Shaping a minibinder to a Pseudomonas DUF3077 protein

A protein surface that mixes oily and polar side chains poses a double problem. A binder has to cover the oily groups snugly, and it has to offer new partners to any polar groups it cuts off from water. The site considered here, on a DUF3077 domain-containing protein from Pseudomonas, set tryptophan, tyrosine and leucines among charged and hydrogen-bonding residues, all carried on helices.

The target sequence was: MTAAPTVADVAAEAEFQLMVCKENLEWMAALAGAIHLSHTQDGGRTADALANLAKYLEDTNFGDVEHQIKHFRKTYEENSAPQKATTRNRGAGGAA

The starting design, a helical minibinder of 64 residues, was: PGVEHWARRRLERQGRDTKMVELLIEALEALRDLYRNGGDGASAADTQAGVELARFQLARNRAQ

The predicted pose of the binder on its target:
Amino acid sequence: MTAAPTVADVAAEAEFQLMVCKENLEWMAALAGAIHLSHTQDGGRTADALANLAKYLEDTNFGDVEHQIKHFRKTYEENSAPQKATTRNRGAGGAA
Amino acid sequence: PGVEHWARRRLERQGRDTKMVELLIEALEALRDLYRNGGDGASAADTQAGVELARFQLARNRAQ
């Protein structure tokens, strides 16, 4: 049985995932700016390629974010689950 | 930070996704042309550097 993650472990993982989200938001802001520029300079001709990239990044970013949400939920549930407490209780109760 | 910088960072995280790299090249080439046509040669050169990174990554992906 592996040890449960420490608070520091979970915080480090969360910090990393927040950094990833920040960079993705910066990307979306940059793409939105470029799409705006296309509309002001070439009547939107360039916007399709930029929007296609934005949609793809959003799909893969949303999927990744959803996976991370489920992962942290699972971490919370497993470290709050009665099975972790029951393991300690079962050892004590079974011996008694 | 410029286009080359965030292209490099995206390629570091997701460059193994060939579909992403293909879409990135298409978008960056279009953006480079937009900057050139608008007279922003500096931004066009920065964007071209990002194109070159993405094309190198695409070649690596296809060579495995």

All structures and binding changes were predicted computationally, and none was confirmed by measurement. Each variant was built from the incumbent, meaning the best design so far, and its mutations were carried forward only if it outranked that design.

According to the prediction, Q14T made the binder worse at holding the target. Q14, on the binder's first helix, had formed a hydrogen bond with target T60. Threonine is polar too, but it is shorter and may have been unable to reach that partner. The model could not place this variant reliably, and glutamine stayed.

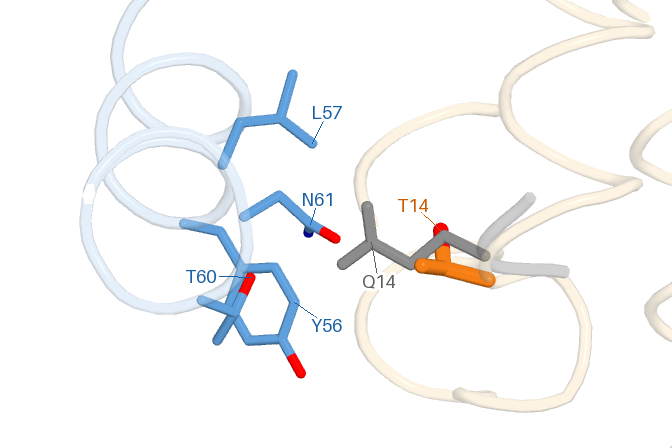
Q14T is shown with the old side chain in gray, the new one in orange, and target Y56, L57, T60 and N61 in blue. Throughout, dashed lines are the polar contacts of just the one model drawn; the text goes by what most predictions agree on, which may be fewer bonds.

The likely effect of L34P, as computed, was much weaker binding. L34, on the binder's second helix, had rested against target L37, S38, D42 and T46. Proline lacks both leucine's reach and the backbone NH that a helix needs, so it plausibly damaged the packing and the helix together. No dependable pose emerged, and the mutation was dropped.

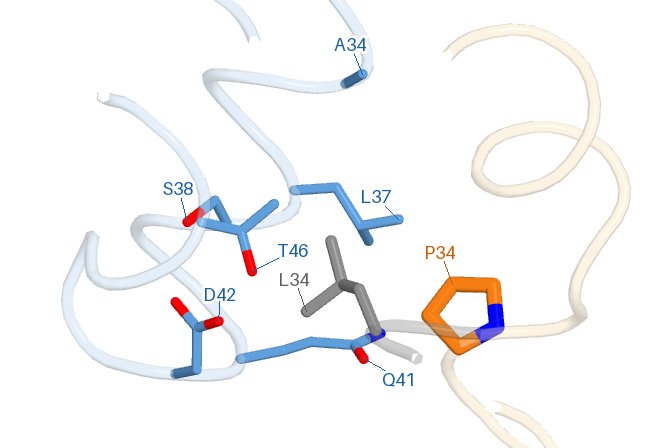
L34P is laid onto the earlier design's pose, near target L37, S38, D42 and T46.

From what the model said, R10F with E26F likely diminished binding greatly. In the first helix, binder R10 had hydrogen-bonded to target N24 and lain against W27 and L57, while binder E26, in the second, only grazed target A49. A rigid ring may have fitted poorly where flexible arginine had been, but with paired mutations and an uncertain structure, neither could be singled out. Both were discarded.

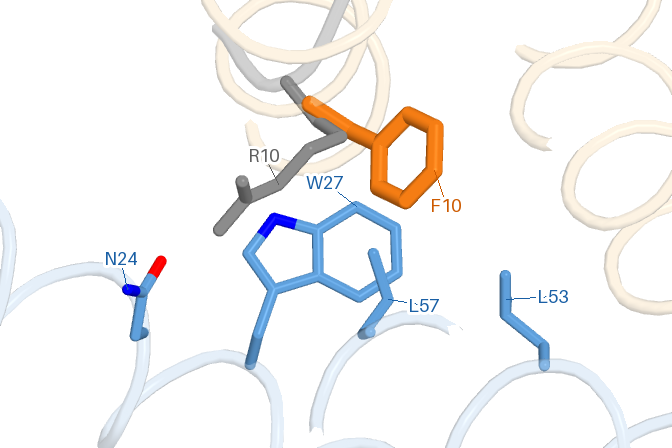
R10F is laid onto the earlier design's pose, beside target N24, W27, L53 and L57.

K19V seemed to leave predicted affinity about intact. Lysine at this position, early in the second helix, leaned on target Y56, and valine did the same. That suggested the contact depended on the side chain's carbon atoms more than on its charge. With nothing gained, the incumbent kept K19.

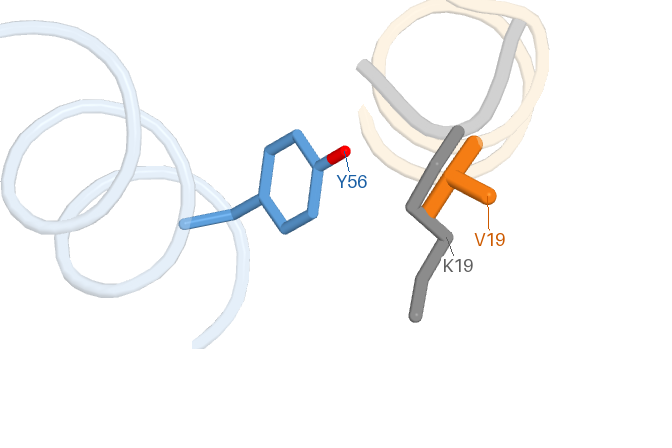
K19V is shown next to target Y56.

Q14A with L23T probably left the binder holding the target far less tightly, the model indicated. Alanine could not supply Q14's hydrogen bond to target T60, and threonine offered less oily surface where L23, on the binder's second helix, had met target Y56. Either loss could have mattered, and the modelled complex was too uncertain to tell them apart. Neither mutation was kept.

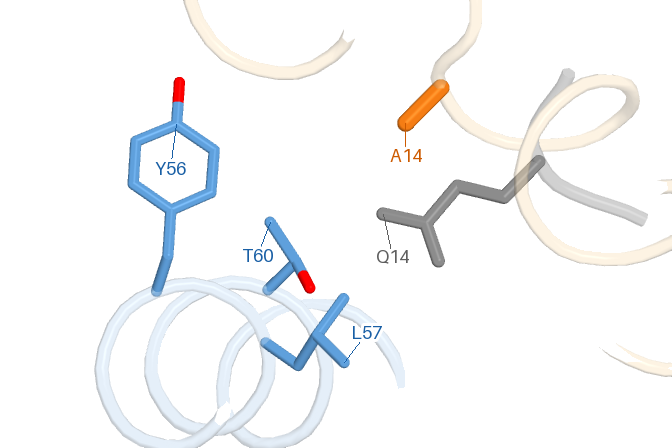
Q14A is shown with target Y56, L57 and T60.

According to the prediction, W6Q with L31Y made the binder much worse at holding the target. Binder W6, on the first helix, had covered target W27 and A30 and made a backbone hydrogen bond to W27. Binder L31, on the second, only brushed target A34, T46 and L50. Lost aromatic surface at one site or crowding at the other could have been responsible, but there was no trustworthy pose to consult. The pair was set aside.

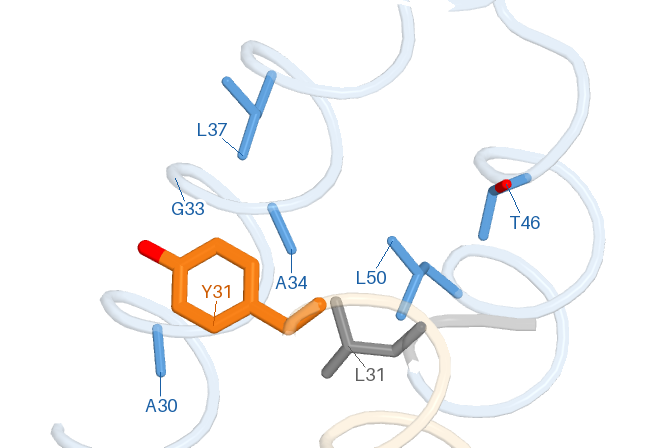
L31Y is shown among target A30, G33, A34, L37, T46 and L50.

The likely effect of A30E was weaker binding in the model. This small alanine on the binder's second helix had sat against target T46. Glutamate is longer and costly to withdraw from water, so it may have suited such a close contact poorly, although its placement remained unresolved. Alanine was retained.

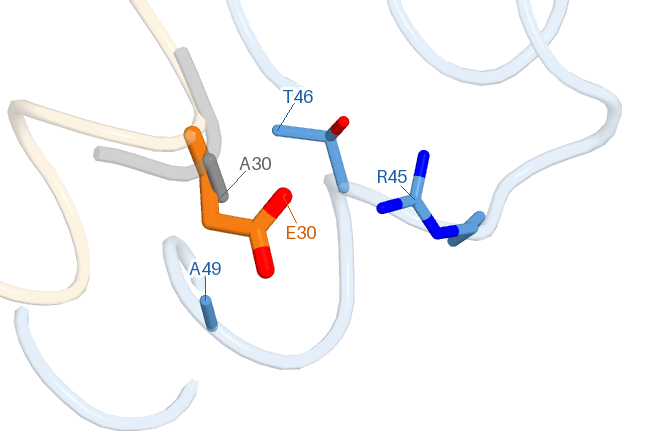
Binder mutation A30E is shown beside target R45, T46 and A49.

From what the model said, R13L likely had little effect on binding. R13, on the binder's first helix, had touched target V20, formed a salt bridge with E23 and hydrogen-bonded to N24, whereas leucine merely skimmed E23 and N24. The contacts did not explain why this loss was tolerated, though polar bonds often gain little over bonds to water. The incumbent stood.

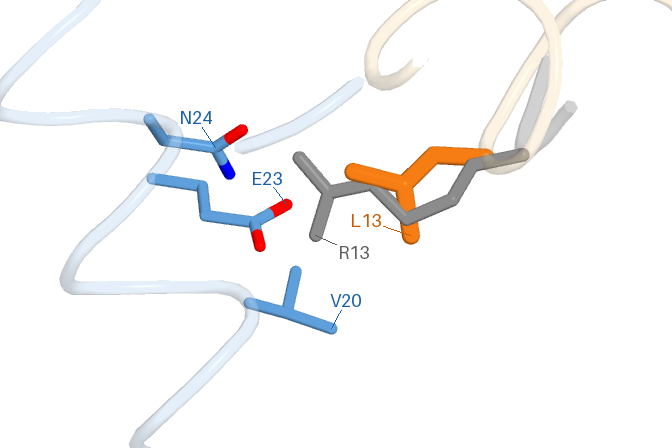
R13L is shown with target V20, E23 and N24.

L31V seemed to diminish predicted affinity. Binder L31 had made only glancing contact with target A34, T46 and L50, so the interface gave little explanation, and the variant could not be positioned with confidence. Valine is shorter and branches next to the backbone, which may have unsettled the second helix or its packing. Leucine stayed.

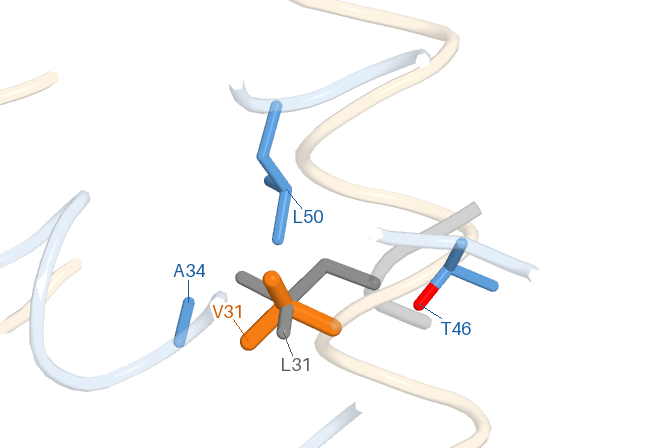
L31V is shown near target A34, T46 and L50.

Q14F probably loosened the binder's grip a great deal, by the computed ranking. Phenylalanine had no way to replace the hydrogen bond to target T60, and it added a bulky ring, for which no reliable arrangement was found. Taken with Q14T, this suggested that the position favored glutamine's combination of length and a polar tip. Q14 remained.

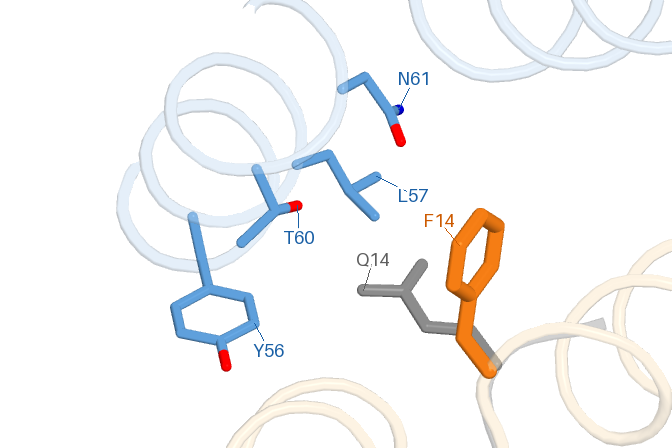
Q14F is shown with target Y56, L57, T60 and N61.

According to the prediction, W6Q with A30V made the binder far worse at holding the target. The variant removed the ring that had covered target W27 and A30, and it enlarged the binder alanine facing target T46. Its binding mode was uncertain. Both variants containing W6Q had now fared badly, which cast suspicion on that mutation without isolating it. The starting design was still the incumbent.

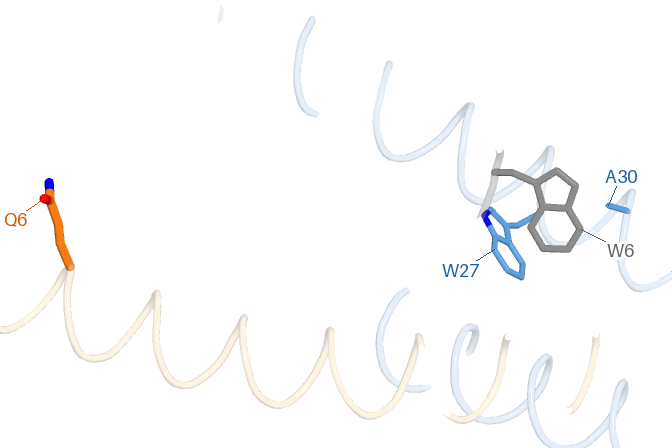
W6Q is laid onto the earlier design's pose, beside target W27 and A30.

The likely effect of W6I with G38M, as modelled, was stronger binding. Isoleucine kept the packing and backbone hydrogen bond with target W27 but lost touch with target A30. Late in the second helix, glycine had scarcely reached target Q41, whereas methionine lay against both L37 and Q41. Binder L31 also settled onto target A34. Methionine's added surface and greater liking for helices offered a plausible explanation, though the credit could not be divided. This variant became the incumbent.

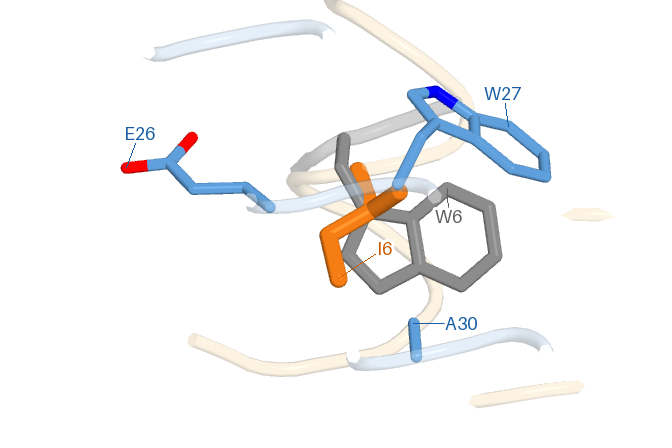
W6I is shown with target E26, W27 and A30.

From what the model said, G41H likely made no real difference to binding. The position lay on the binder's third helix, and neither glycine nor histidine made lasting contact with the target, so the new ring presumably had nothing to engage. It was not carried forward.

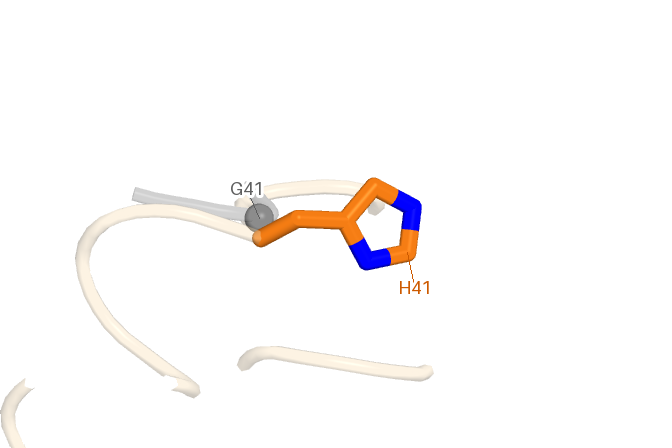
G41H is shown with no target residue close enough to be drawn.

R13G with L24Y seemed to diminish predicted affinity sharply. In the incumbent, R13 contacted target V20, E23, N24 and N61, and L24, on the binder's second helix, rested on target W27. Leucine had earlier been tolerated at position 13, but glycine can also loosen a helix, and tyrosine may have been too large at position 24. With no credible pose, the cause stayed open, and both mutations were dropped.

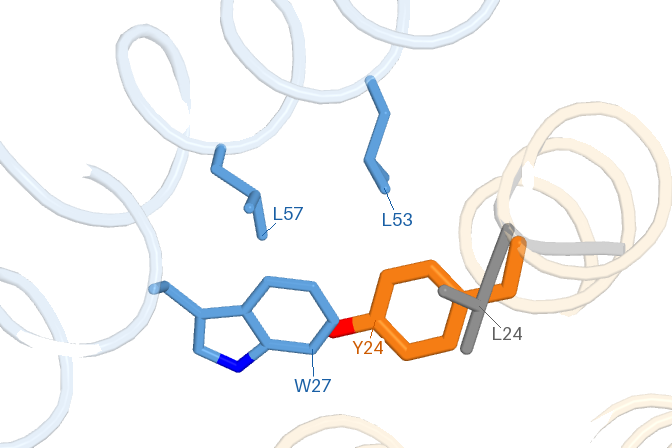
L24Y is shown beside target W27, L53 and L57.

I6F probably left the binder holding the target more tightly, the calculation suggested. Isoleucine had packed only against target W27. Phenylalanine kept that contact and the backbone hydrogen bond while extending over target E26 and A30, so a broad, flat ring appeared to cover this stretch of helix better than a short, branched chain. The new incumbent carried F6 and M38.

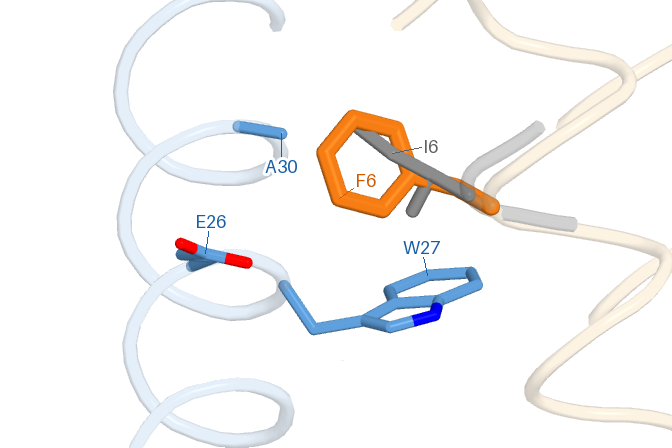
I6F is shown with target E26, W27 and A30.

According to the prediction, R10M made the binder far better at holding the target. Methionine preserved arginine's packing against target W27 and L57 and gave up the hydrogen bond to N24. Nearby, binder R9 and R13 both came to rest on target W27, and R13 gained a hydrogen bond to target N61 while leaving V20. Binder L24 lost its contact with W27.

One reading was that methionine supplied a similarly flexible chain without bringing a charge into an oily patch. Oiliness alone might not have sufficed, since phenylalanine here had fared badly, albeit alongside E26F. M10 joined the incumbent.

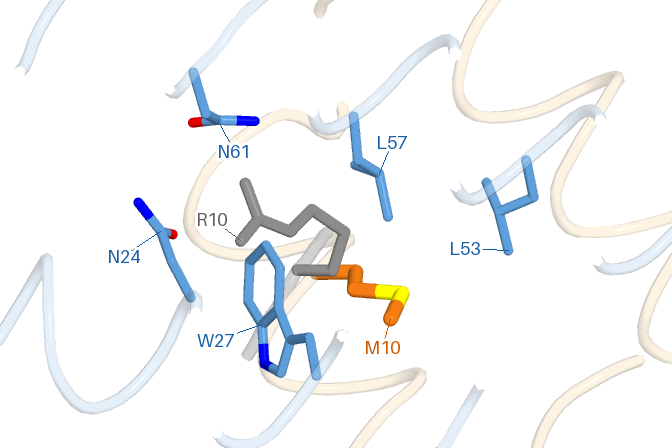
R10M is shown among target N24, W27, L53, L57 and N61.

The likely effect of P1S was that modelled binding became neither stronger nor weaker. The residue sat in a loop at the binder's amino terminus, where neither proline nor serine engaged the target consistently. Proline was left in place.

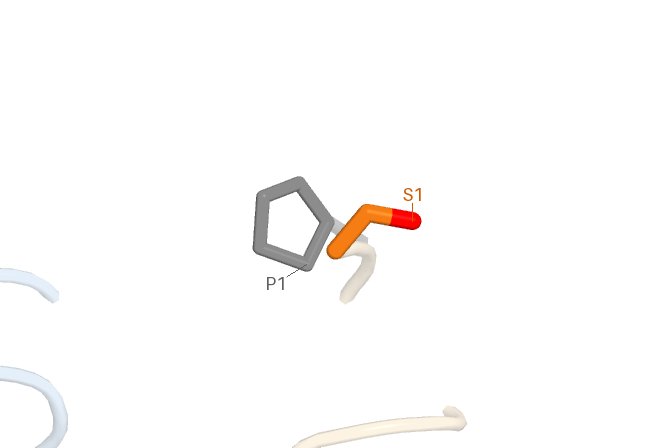
P1S is shown with no target residue near enough to be drawn.

From what the model said, M38I likely left binding much as it was. Methionine had touched target L37 and Q41, and isoleucine retained only Q41. The contact with L37 was apparently dispensable, perhaps because binder L34 and Y35 also covered that residue. The incumbent kept M38.

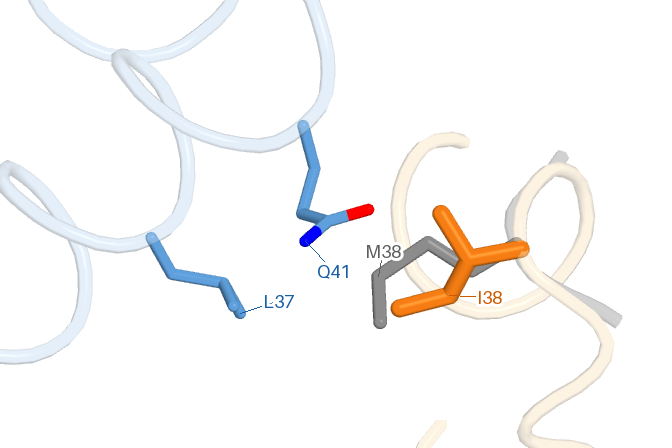
M38I is shown next to target L37 and Q41.

L23I seemed to leave computed affinity essentially intact. Leucine lay against target L53 and Y56, and isoleucine held both while adding N52. The two side chains have the same size and similar oiliness, which may be why the extra contact brought no clear advantage. L23 stayed.

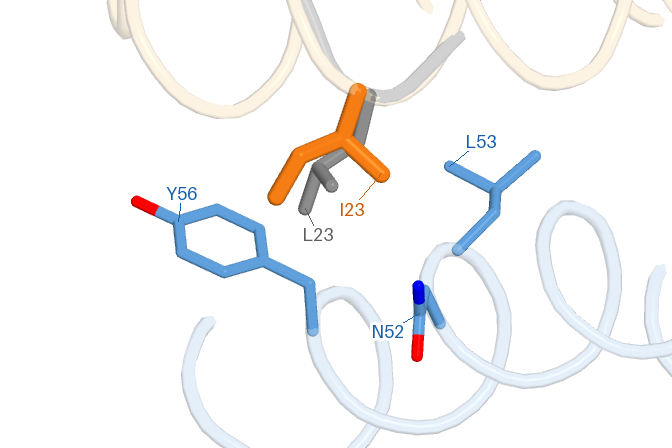
L23I is shown with target N52, L53 and Y56.

The best design overall differed from the start by W6F, R10M and G38M. It ranked far above the starting design in predicted binding, and its interface was modelled with confidence.

Its sequence was: PGVEHFARRMLERQGRDTKMVELLIEALEALRDLYRNMGDGASAADTQAGVELARFQLARNRAQ

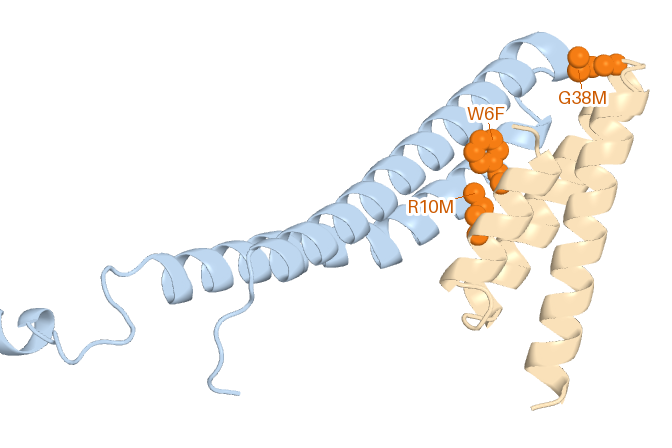
The whole final complex is shown with the target in pale blue, the binder in pale orange, and the side chains that differ from the start as orange spheres.

Against this target, the predictions favored uncharged, hydrophobic cover around target W27 and L57, supplied by the binder's first helix. At position 6, aromatic phenylalanine did better than isoleucine, and at position 10, flexible methionine did far better than arginine. Position 14 favored a long polar side chain, with glutamine hydrogen-bonding to target T60 and N61 in the final model. Binder R9 and R13 formed salt bridges with target E23, although R13 had been replaceable by leucine in the starting design.

Along the second helix, the favored design presented a mostly nonpolar face. Binder M20, L23, L24 and A27 gathered around target L53, while binder D17 from the preceding loop joined K19, M20 and L23 against target Y56. Farther on, the predictions preferred small alanine at position 30, leucines at 31 and 34, and methionine or isoleucine at 38, beside target Q41. Valine at 19 and isoleucine at 23 were tolerated, and the mutations away from the interface, at 1 and 41, offered nothing.

The predictions argued most directly against proline at 34, threonine or phenylalanine at 14, glutamate at 30 and valine at 31. Glutamine at 6, glycine at 13, threonine at 23 and aromatic rings at 10, 24 or 31 also looked risky, but each appeared only alongside another mutation, so those warnings were less certain.